# Reading a nanobody interface, mutation by mutation

The target is a lactococcin 972 family bacteriocin from Agromyces atrinae; bacteriocins are antibacterial proteins made by bacteria. The binder is a nanobody.

Target sequence: MKRKNSARAAAIATVTAALLLGGSGAAHAVTEYPEGGVWTYGVYEPGSTPYAYSTYKHSYKTHGSSVRTTSGILYRSPDKAPGQTAHVEEATGYLNNKFFYRVNG

Starting nanobody sequence: QVQLVETGGGLVQPGGSLKLSCAASGSISSRSSVGWYRQAPGKQRELVATMGRGGRIISEDSVKGRFTISRDNAKNTVYLQMNSLKPEDTAVYYCNAENYSVSGTEYWGQGTQVTVSS

Computed backbone of the complex, before any changes:
């Protein structure tokens, strides 16, 4: 089995805050189920600062999540054991965030 | 270097309440998320609740409405208020802190036992 980087499902760029909310604060979460896990990601805005997040849980494989913010920097969760929740979030802009999950065997 | 120490566990009857505390030795970065996990015998360690740097809370469905995570940055302490406890909440509860960076770093406490039993 080839190890896939988290980018396969996350290659779908999500424009969440502006499209879902018409340019208002909080973005709705998107939930998908890649590779048998539960993946939730989006942008939320506590106060005046948007945060991009990526949350992934796989019940029987080591896994993780990441976000690339509008600055282009990739932020990673720690690698998490099966059954644990991988989560990462970081302050960013509303558009052109990238969201990732990863499954490691 | 951060050490996390949980307190507040114990034996409680069904329907009771406990408040867990997690004291950190050293500053938990404002970039950290904090959380509580639990592990019952023979089960995987699972998320109970986590609070992200921006304050977003993710909770396991079975504890929503019953358990509340909070943090006091001035006291470098994370809390878990557990209400309406059930026997299935019996587990060792672990405090966790995670710094998000290009490599990701996490810290765990040693755990505190919570037992819900009549």
């Amino acid at each position: 089995m080839k190890r896939k980087n988290s980018a396969r499902a996350a290659a779908i760029a999500t424009v969440t805050a502006a499209l879902l909310l018409g340019g208002s604060g909080a973005a709705h979460a998107v939930t998908e189920y890649p590779e048998g896990g539960v993946w939730t990601y989006g942008v939320y805005e506590p106060g005046s600062t948007p945060y991009a997040y990526s949350t992934y849980k796989h019940s029987y494989k080591t896994h993780g999540s990441s976000v690339r913010t509008t600055s282009g920097i990739l932020y990673r969760s720690p690698d998490k054991a099966p059954g644990q929740t991988a989560h990462v979030e970081e302050a960013t802009g509303y558009l052109n965030n990238k969201f990732f999950y990863r499954v490691n065997g | 270097q951060v050490q996390l120490v949980e307190t507040g566990g114990g034996l409680v009857q069904p329907g009771g309440s406990l408040k867990l505390s997690c004291a950190a030795s050293g500053s938990i970065s404002s970039r950290s998320s904090v959380g509580w996990y639990r592990q019952a015998p023979g089960k995987q360690r699972e998320l109970v609740a986590t609070m992200g740097r921006g304050g977003r809370i993710i909770s396991e469905d079975s504890v929503k409405g019953r358990f509340t995570i909070s943090r006091d940055n001035a006291k470098n302490t994370v809390y878990l208020q557990m209400n309406s406890l059930k026997p299935e909440d019996t587990a060792v509860y672990y405090c966790n802190a995670e710094n998000y960076s290009v490599s990701g770093t996490e810290y765990w406490g040693q755990g505190t036992q919570v037992t819900v039993s009549s």

Every structure and every outcome described here is computed, not measured. Numbering is sequential along each chain.

The target site combines strand residues, among them Y44, Y51, Y53, H87, V88, E89 and E90, with loop residues S77 to K80 and P82 to T85. It therefore offers aromatic rings, an acidic pair (E89 and E90) and a basic residue (K80). In the starting model, three parts of the nanobody meet it. In CDR2, R53 forms a salt bridge with target E90, G54 hydrogen-bonds through its backbone to target Y44 and E89, R56 packs against target Y44 and Y53, and I58 sits on target T55 and H87. In CDR3, Y100 covers target S77, P78, H87 and V88, while E98 and E106 both pair with target K80. Framework residues Y37, Q44 and L47 cover the loop around target P82 to T85. Each mutant below is compared with the working design, the best found up to that point.

1. The first mutant carries three mutations: G to P at position 52, G to A at position 54 and G to E at position 104. It ranks lower than the working design, which stays unchanged. In the working design, G54 in CDR2 makes backbone hydrogen bonds to target Y44 and E89, while G52 and CDR3's G104 only graze the target. The mutant's own interface is not predicted confidently, so its new contacts cannot be read. All three glycines gain side chains, which may crowd a close-fitting surface, but the mutations cannot be judged separately.

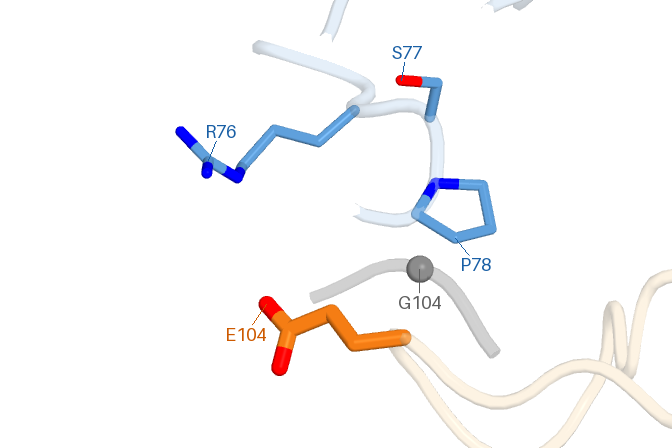
G104E, in orange over the old residue in gray, laid onto the earlier design's pose near the target's R76, S77 and P78 in blue. Dashes in these pictures mark polar contacts in a single prediction; some don't hold up in repeat predictions, and the text doesn't count them.

2. Next come R to G at position 53, G to Y at position 54 and I to N at position 58, all in CDR2. The predicted effect is negative, and none is kept. R53 had packed on target Y51 and bridged to E90, G54 had held Y44 and E89 through its backbone, and I58 had rested on T55 and H87. No reliable set of replacement contacts emerges. Losing the positive charge opposite E90 probably contributes, though the other two mutations could matter as much.

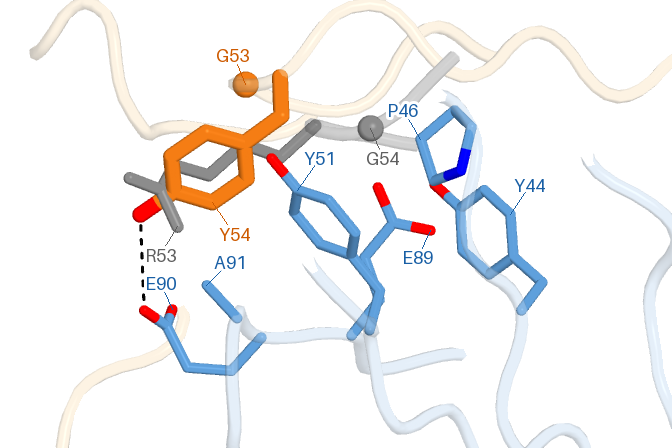
R53G and G54Y beside target residues Y44, P46, Y51, E89, E90 and A91.

3. This mutant has one mutation, E to F at position 106 in CDR3. It is predicted to be deleterious, and E106 stays. In the working design, E106 packs on target P78 and forms a salt bridge with K80. The position of F106 is not modelled with confidence, but phenylalanine has no charge with which to replace that salt bridge, a likely reason for the lower rank.

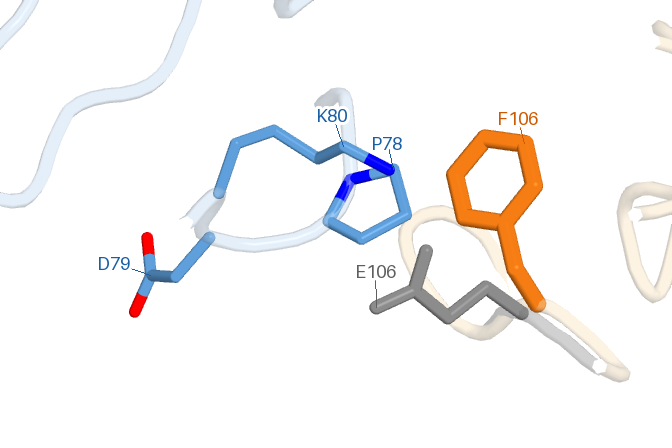
E106F laid onto the earlier design's pose, with target residues P78, D79 and K80.

4. At position 52 in CDR2, G is changed to S. The mutant ranks lower, and the glycine is retained. G52 makes only slight contact with target E89, so little direct interaction is at stake, and the model of the mutant is too uncertain to show what S52 does. The extra side chain may be hard to accommodate here, but the contacts do not settle the matter.

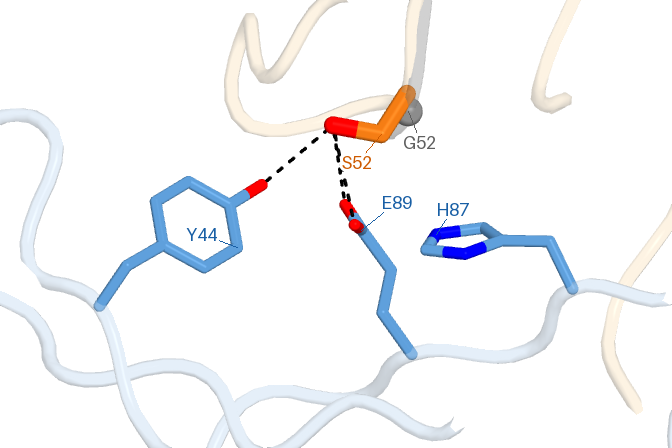
G52S near target residues Y44, H87 and E89.

5. Position 106 is tested again, now with E to R. The predicted effect is negative, and the working design keeps E106. The original acid pairs with target K80; arginine reverses the charge, setting positive against positive. Repulsion is a reasonable inference, although the mutant's interface is not resolved confidently enough to show it.

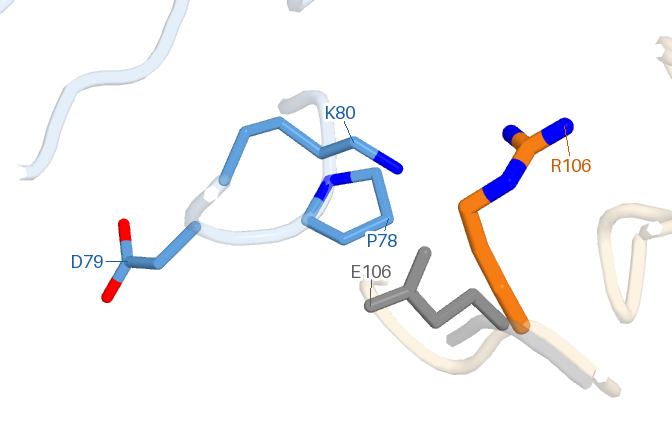
E106R laid onto the earlier design's pose, with target residues P78, D79 and K80.

6. A single mutation follows in CDR2, G to T at position 54. It is predicted to be deleterious and is not carried forward. G54 meets target Y44 and E89 through backbone hydrogen bonds, with no side chain in the way. Threonine adds a branched one, which may disturb that close approach; whether the hydrogen bonds survive cannot be read from the uncertain model.

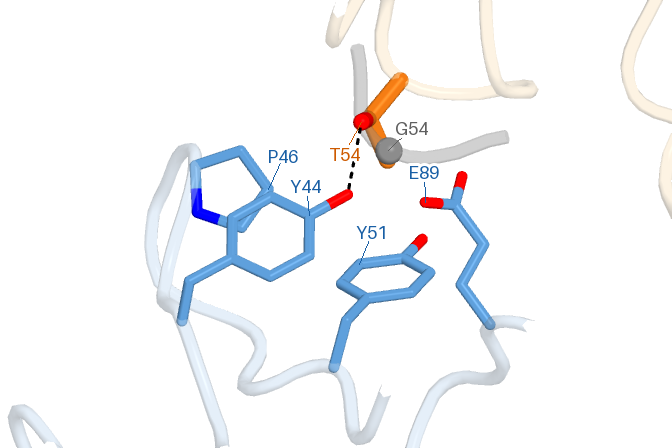
G54T near target residues Y44, P46, Y51 and E89.

7. In CDR3, N is changed to K at position 96. The mutant ranks below the working design, so N96 remains. N96 has only a marginal contact, with target K80. Placing a lysine there brings a second positive charge towards K80, and repulsion between them may explain the result, though no dependable contacts are predicted for the mutant.

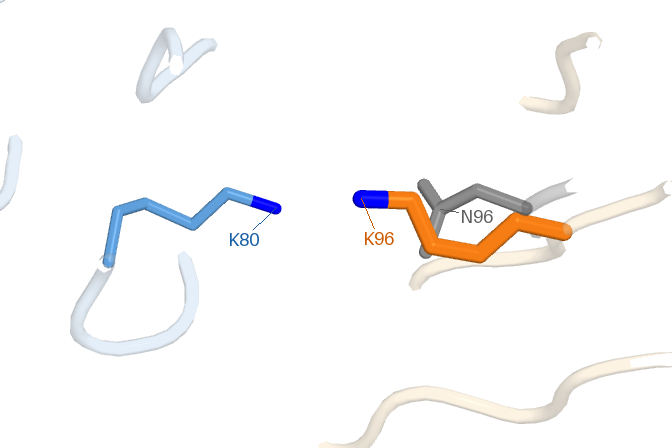
N96K near target residue K80.

8. Three mutations are made together: G to N at position 54, R to Q at position 56 and Y to S at position 100. The combination has a negative predicted effect and is dropped. G54 and R56 both hydrogen-bond to target Y44 through their backbones, and R56 also packs on Y44 and Y53. Y100 spreads over S77, P78, H87 and V88, with its side chain hydrogen-bonded to the backbone of H87. Serine is far smaller and has no aromatic ring, so lost packing is one plausible cause, but the trio does not reveal which mutation does the damage.

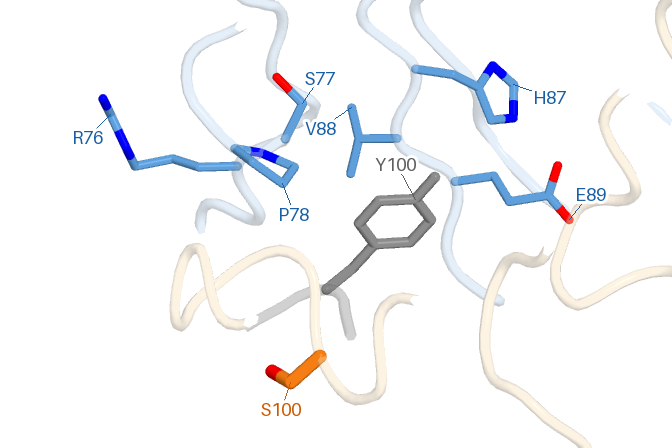
Y100S laid onto the earlier design's pose, with target residues R76, S77, P78, H87, V88 and E89.

9. Position 56 in CDR2 is changed from R to L. This mutant ranks higher and becomes the new working design, carrying L56 forward. R56 had packed on target Y44 and Y53; L56 keeps both contacts, adds packing on G25 and A26, and retains the backbone hydrogen bond to Y44. G54 loses its own hydrogen bond to Y44 in exchange. An uncharged, hydrophobic side chain probably suits this patch of tyrosines and small residues better than arginine does.

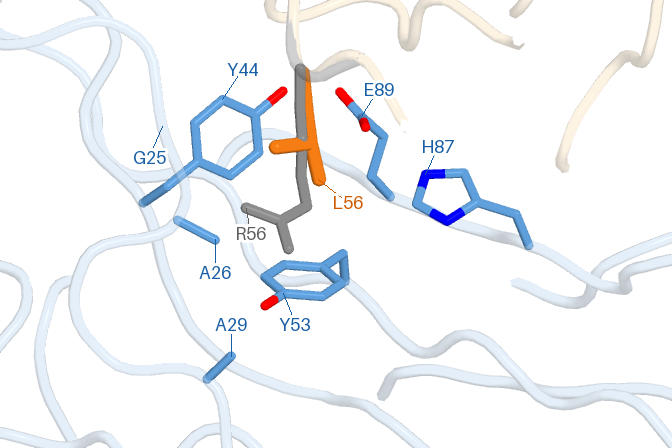
R56L among target residues G25, A26, A29, Y44, Y53, H87 and E89.

10. The working design now receives G to P at position 54, L to E at position 56 and Y to H at position 100. The mutant ranks far lower, and all three mutations are discarded. They alter G54's backbone hydrogen bond to target E89, L56's packing on G25, A26, Y44 and Y53, and Y100's contacts with S77, H87, V88 and E89. Putting a charged glutamate into L56's largely hydrophobic surroundings may be costly, but with three contact positions changed at once and no trustworthy interface afterwards, the blame cannot be divided.

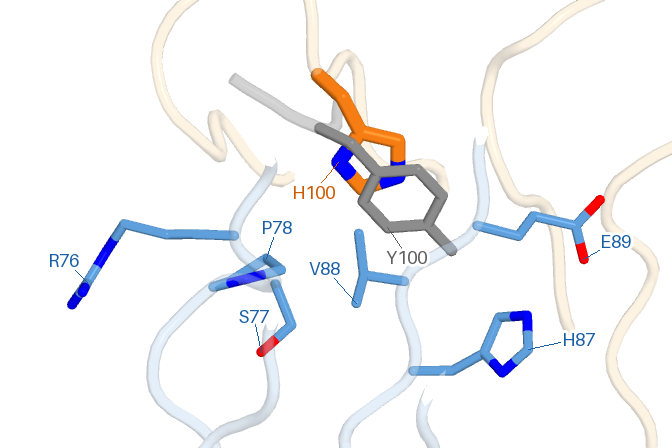
Y100H laid onto the earlier design's pose, with target residues R76, S77, P78, H87, V88 and E89.

11. G is changed to W at position 104 in CDR3. It is predicted to be deleterious, and G104 is kept. The glycine lightly touches target R76, S77 and P78. Tryptophan is the largest side chain available, and it may simply be too bulky for the space, although the mutant's placement remains unclear.

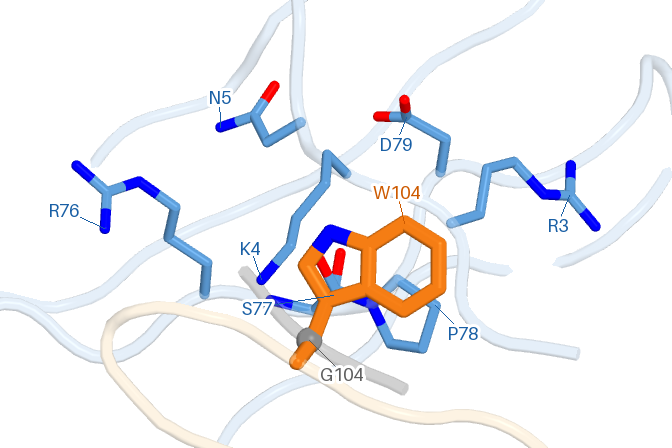
G104W near target residues R3, K4, N5, R76, S77, P78 and D79.

12. E is changed to A at position 98 in CDR3. The mutation is predicted to be about neutral, so the working design keeps E98. E98 had packed on target P78 and bridged to K80; A98 retains only the packing. Elsewhere, binder Y37 exchanges its hydrogen bond to the backbone of T85 for one to K80, and Y100 no longer packs on S77. The salt bridge from E98 therefore looks dispensable, perhaps because E106 can still pair with K80.

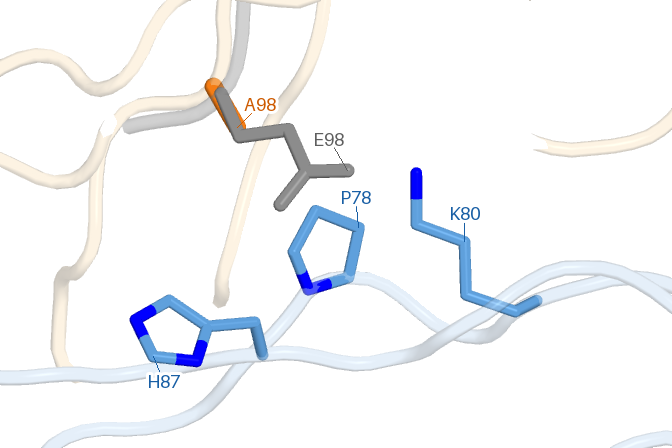
E98A near target residues P78, K80 and H87.

13. Position 56 is revisited with L to I. The mutant ranks far lower, and L56 stays. Leucine and isoleucine are similar in size and both hydrophobic, so hydrophobicity alone cannot explain the success of L56. Isoleucine branches closer to the backbone, and that difference in shape may spoil the fit against target G25, A26, Y44 and Y53. The mutant's contacts are too uncertain to confirm it.

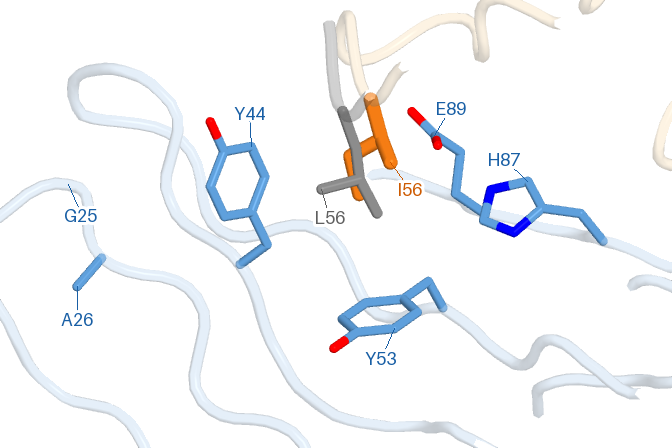
L56I among target residues G25, A26, Y44, Y53, H87 and E89.

14. At position 53 in CDR2, R is replaced by L. The predicted effect is strongly negative, and R53 is retained. R53 forms a salt bridge with target E90 and a backbone hydrogen bond to E89. Leucine's side chain can neither carry a charge nor form hydrogen bonds, which makes it a poor partner for this acidic pair, even though its exact contacts are unresolved.

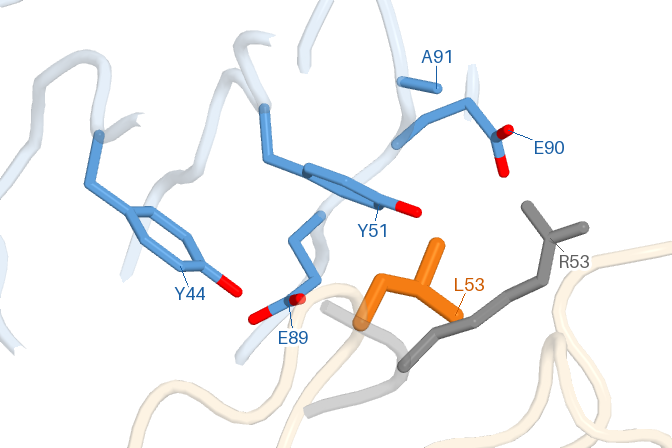
R53L laid onto the earlier design's pose, with target residues Y44, Y51, E89, E90 and A91.

15. The same position is changed from R to Y. This mutant ranks higher, and Y53 joins L56 in the working design. The salt bridge with target E90 disappears, but Y53 packs on Y51, E89 and E90, and its side chain hydrogen-bonds to E90 and to the backbone of A91. Tyrosine combines an aromatic surface with a polar group, so it can probably satisfy this site without a charge.

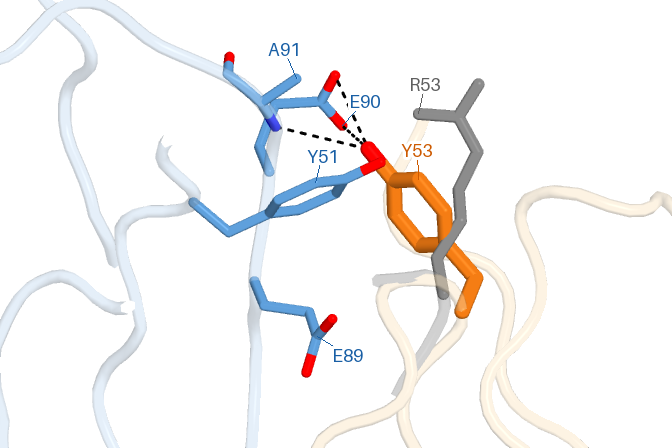
R53Y near target residues Y51, E89, E90 and A91.

16. Three mutations arrive together: Y to R at position 53, E to A at position 98 and N to P at position 99. The mutant ranks far higher and becomes the working design. R53 restores the salt bridge with target E90, A98 keeps its packing on P78, and P99 lightly touches R76, S77 and P78, where N99 had no steady contact. R31 in CDR1 now packs on Y75 and E90, and G54 regains its backbone hydrogen bond to Y44, while Y100 gives up S77, P78 and its hydrogen bond to H87. One comparison helps to assign credit: the mutant of paragraph 12 already had R53, L56 and A98, and was about neutral. Adding P99 is the only difference, so proline appears to be the decisive change, at least alongside A98. Its few contacts do not explain so large a gain; a stiffer loop is one possibility.

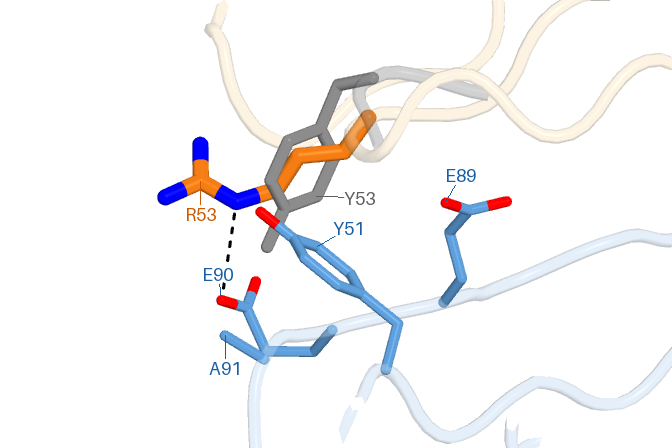
Y53R near target residues Y51, E89, E90 and A91.

17. L to I at position 56 is tried once more, in the new background. Again the mutant ranks far lower, and L56 remains. L56 packs on target Y44 and Y53 and hydrogen-bonds to Y44 through its backbone; no confident arrangement is predicted for I56. The repeated result suggests that the preference for leucine's shape does not depend on the changes at positions 98 and 99.

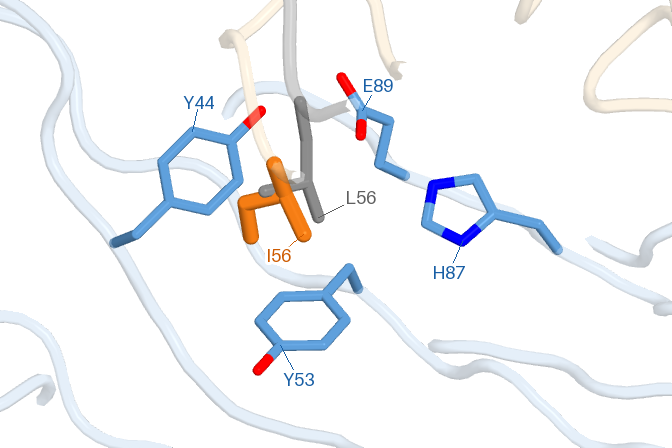
L56I near target residues Y44, Y53, H87 and E89.

The best design is therefore the mutant from paragraph 16. It differs from the starting nanobody by R to L at position 56, E to A at position 98 and N to P at position 99, with the original R at position 53. It ranks far higher than the start, and its interface is predicted confidently.

Final nanobody sequence: QVQLVETGGGLVQPGGSLKLSCAASGSISSRSSVGWYRQAPGKQRELVATMGRGGLIISEDSVKGRFTISRDNAKNTVYLQMNSLKPEDTAVYYCNAAPYSVSGTEYWGQGTQVTVSS

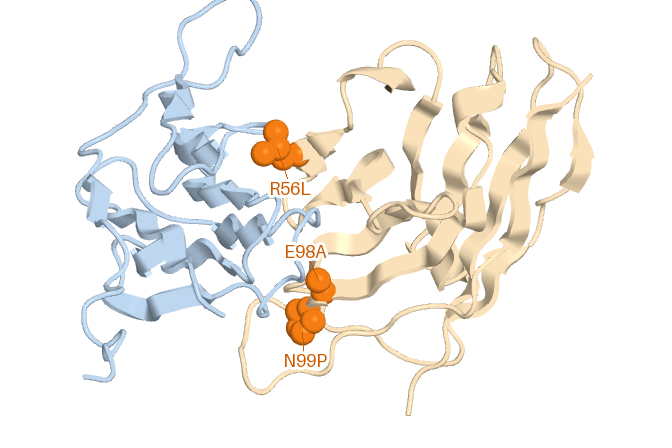
The whole final complex, with the target in pale blue, the binder in pale orange and the side chains that differ from the start as orange spheres.

What does this target want from a binder? The predictions favor matching its acidic pair with a positive or polar aromatic side chain. At position 53, R and Y both serve, whereas L is strongly disfavored; in the final model, R31 also forms a salt bridge with target E90. Position 56 calls for leucine specifically, packed against target Y44 and Y53: arginine ranks lower, and isoleucine fails badly in two backgrounds.

Near target K80, an acid at position 106 is favored, since both F and R rank lower there. The acid at position 98 can be given up, and added positive charge at position 96 is best avoided. Proline at position 99 is favored alongside A98, but it has not been tested without A98.

Glycine is favored at positions 52, 54 and 104, where every replacement tried ranks lower; S52, T54 and W104 show this as single mutations. Y100 and I58 contact the target in the final model and are sensibly kept, but they were changed only in combination, so their individual importance remains open. The broader lesson is to match charge where the target is charged, fit shape closely where it is hydrophobic, and leave tight backbone contacts uncrowded.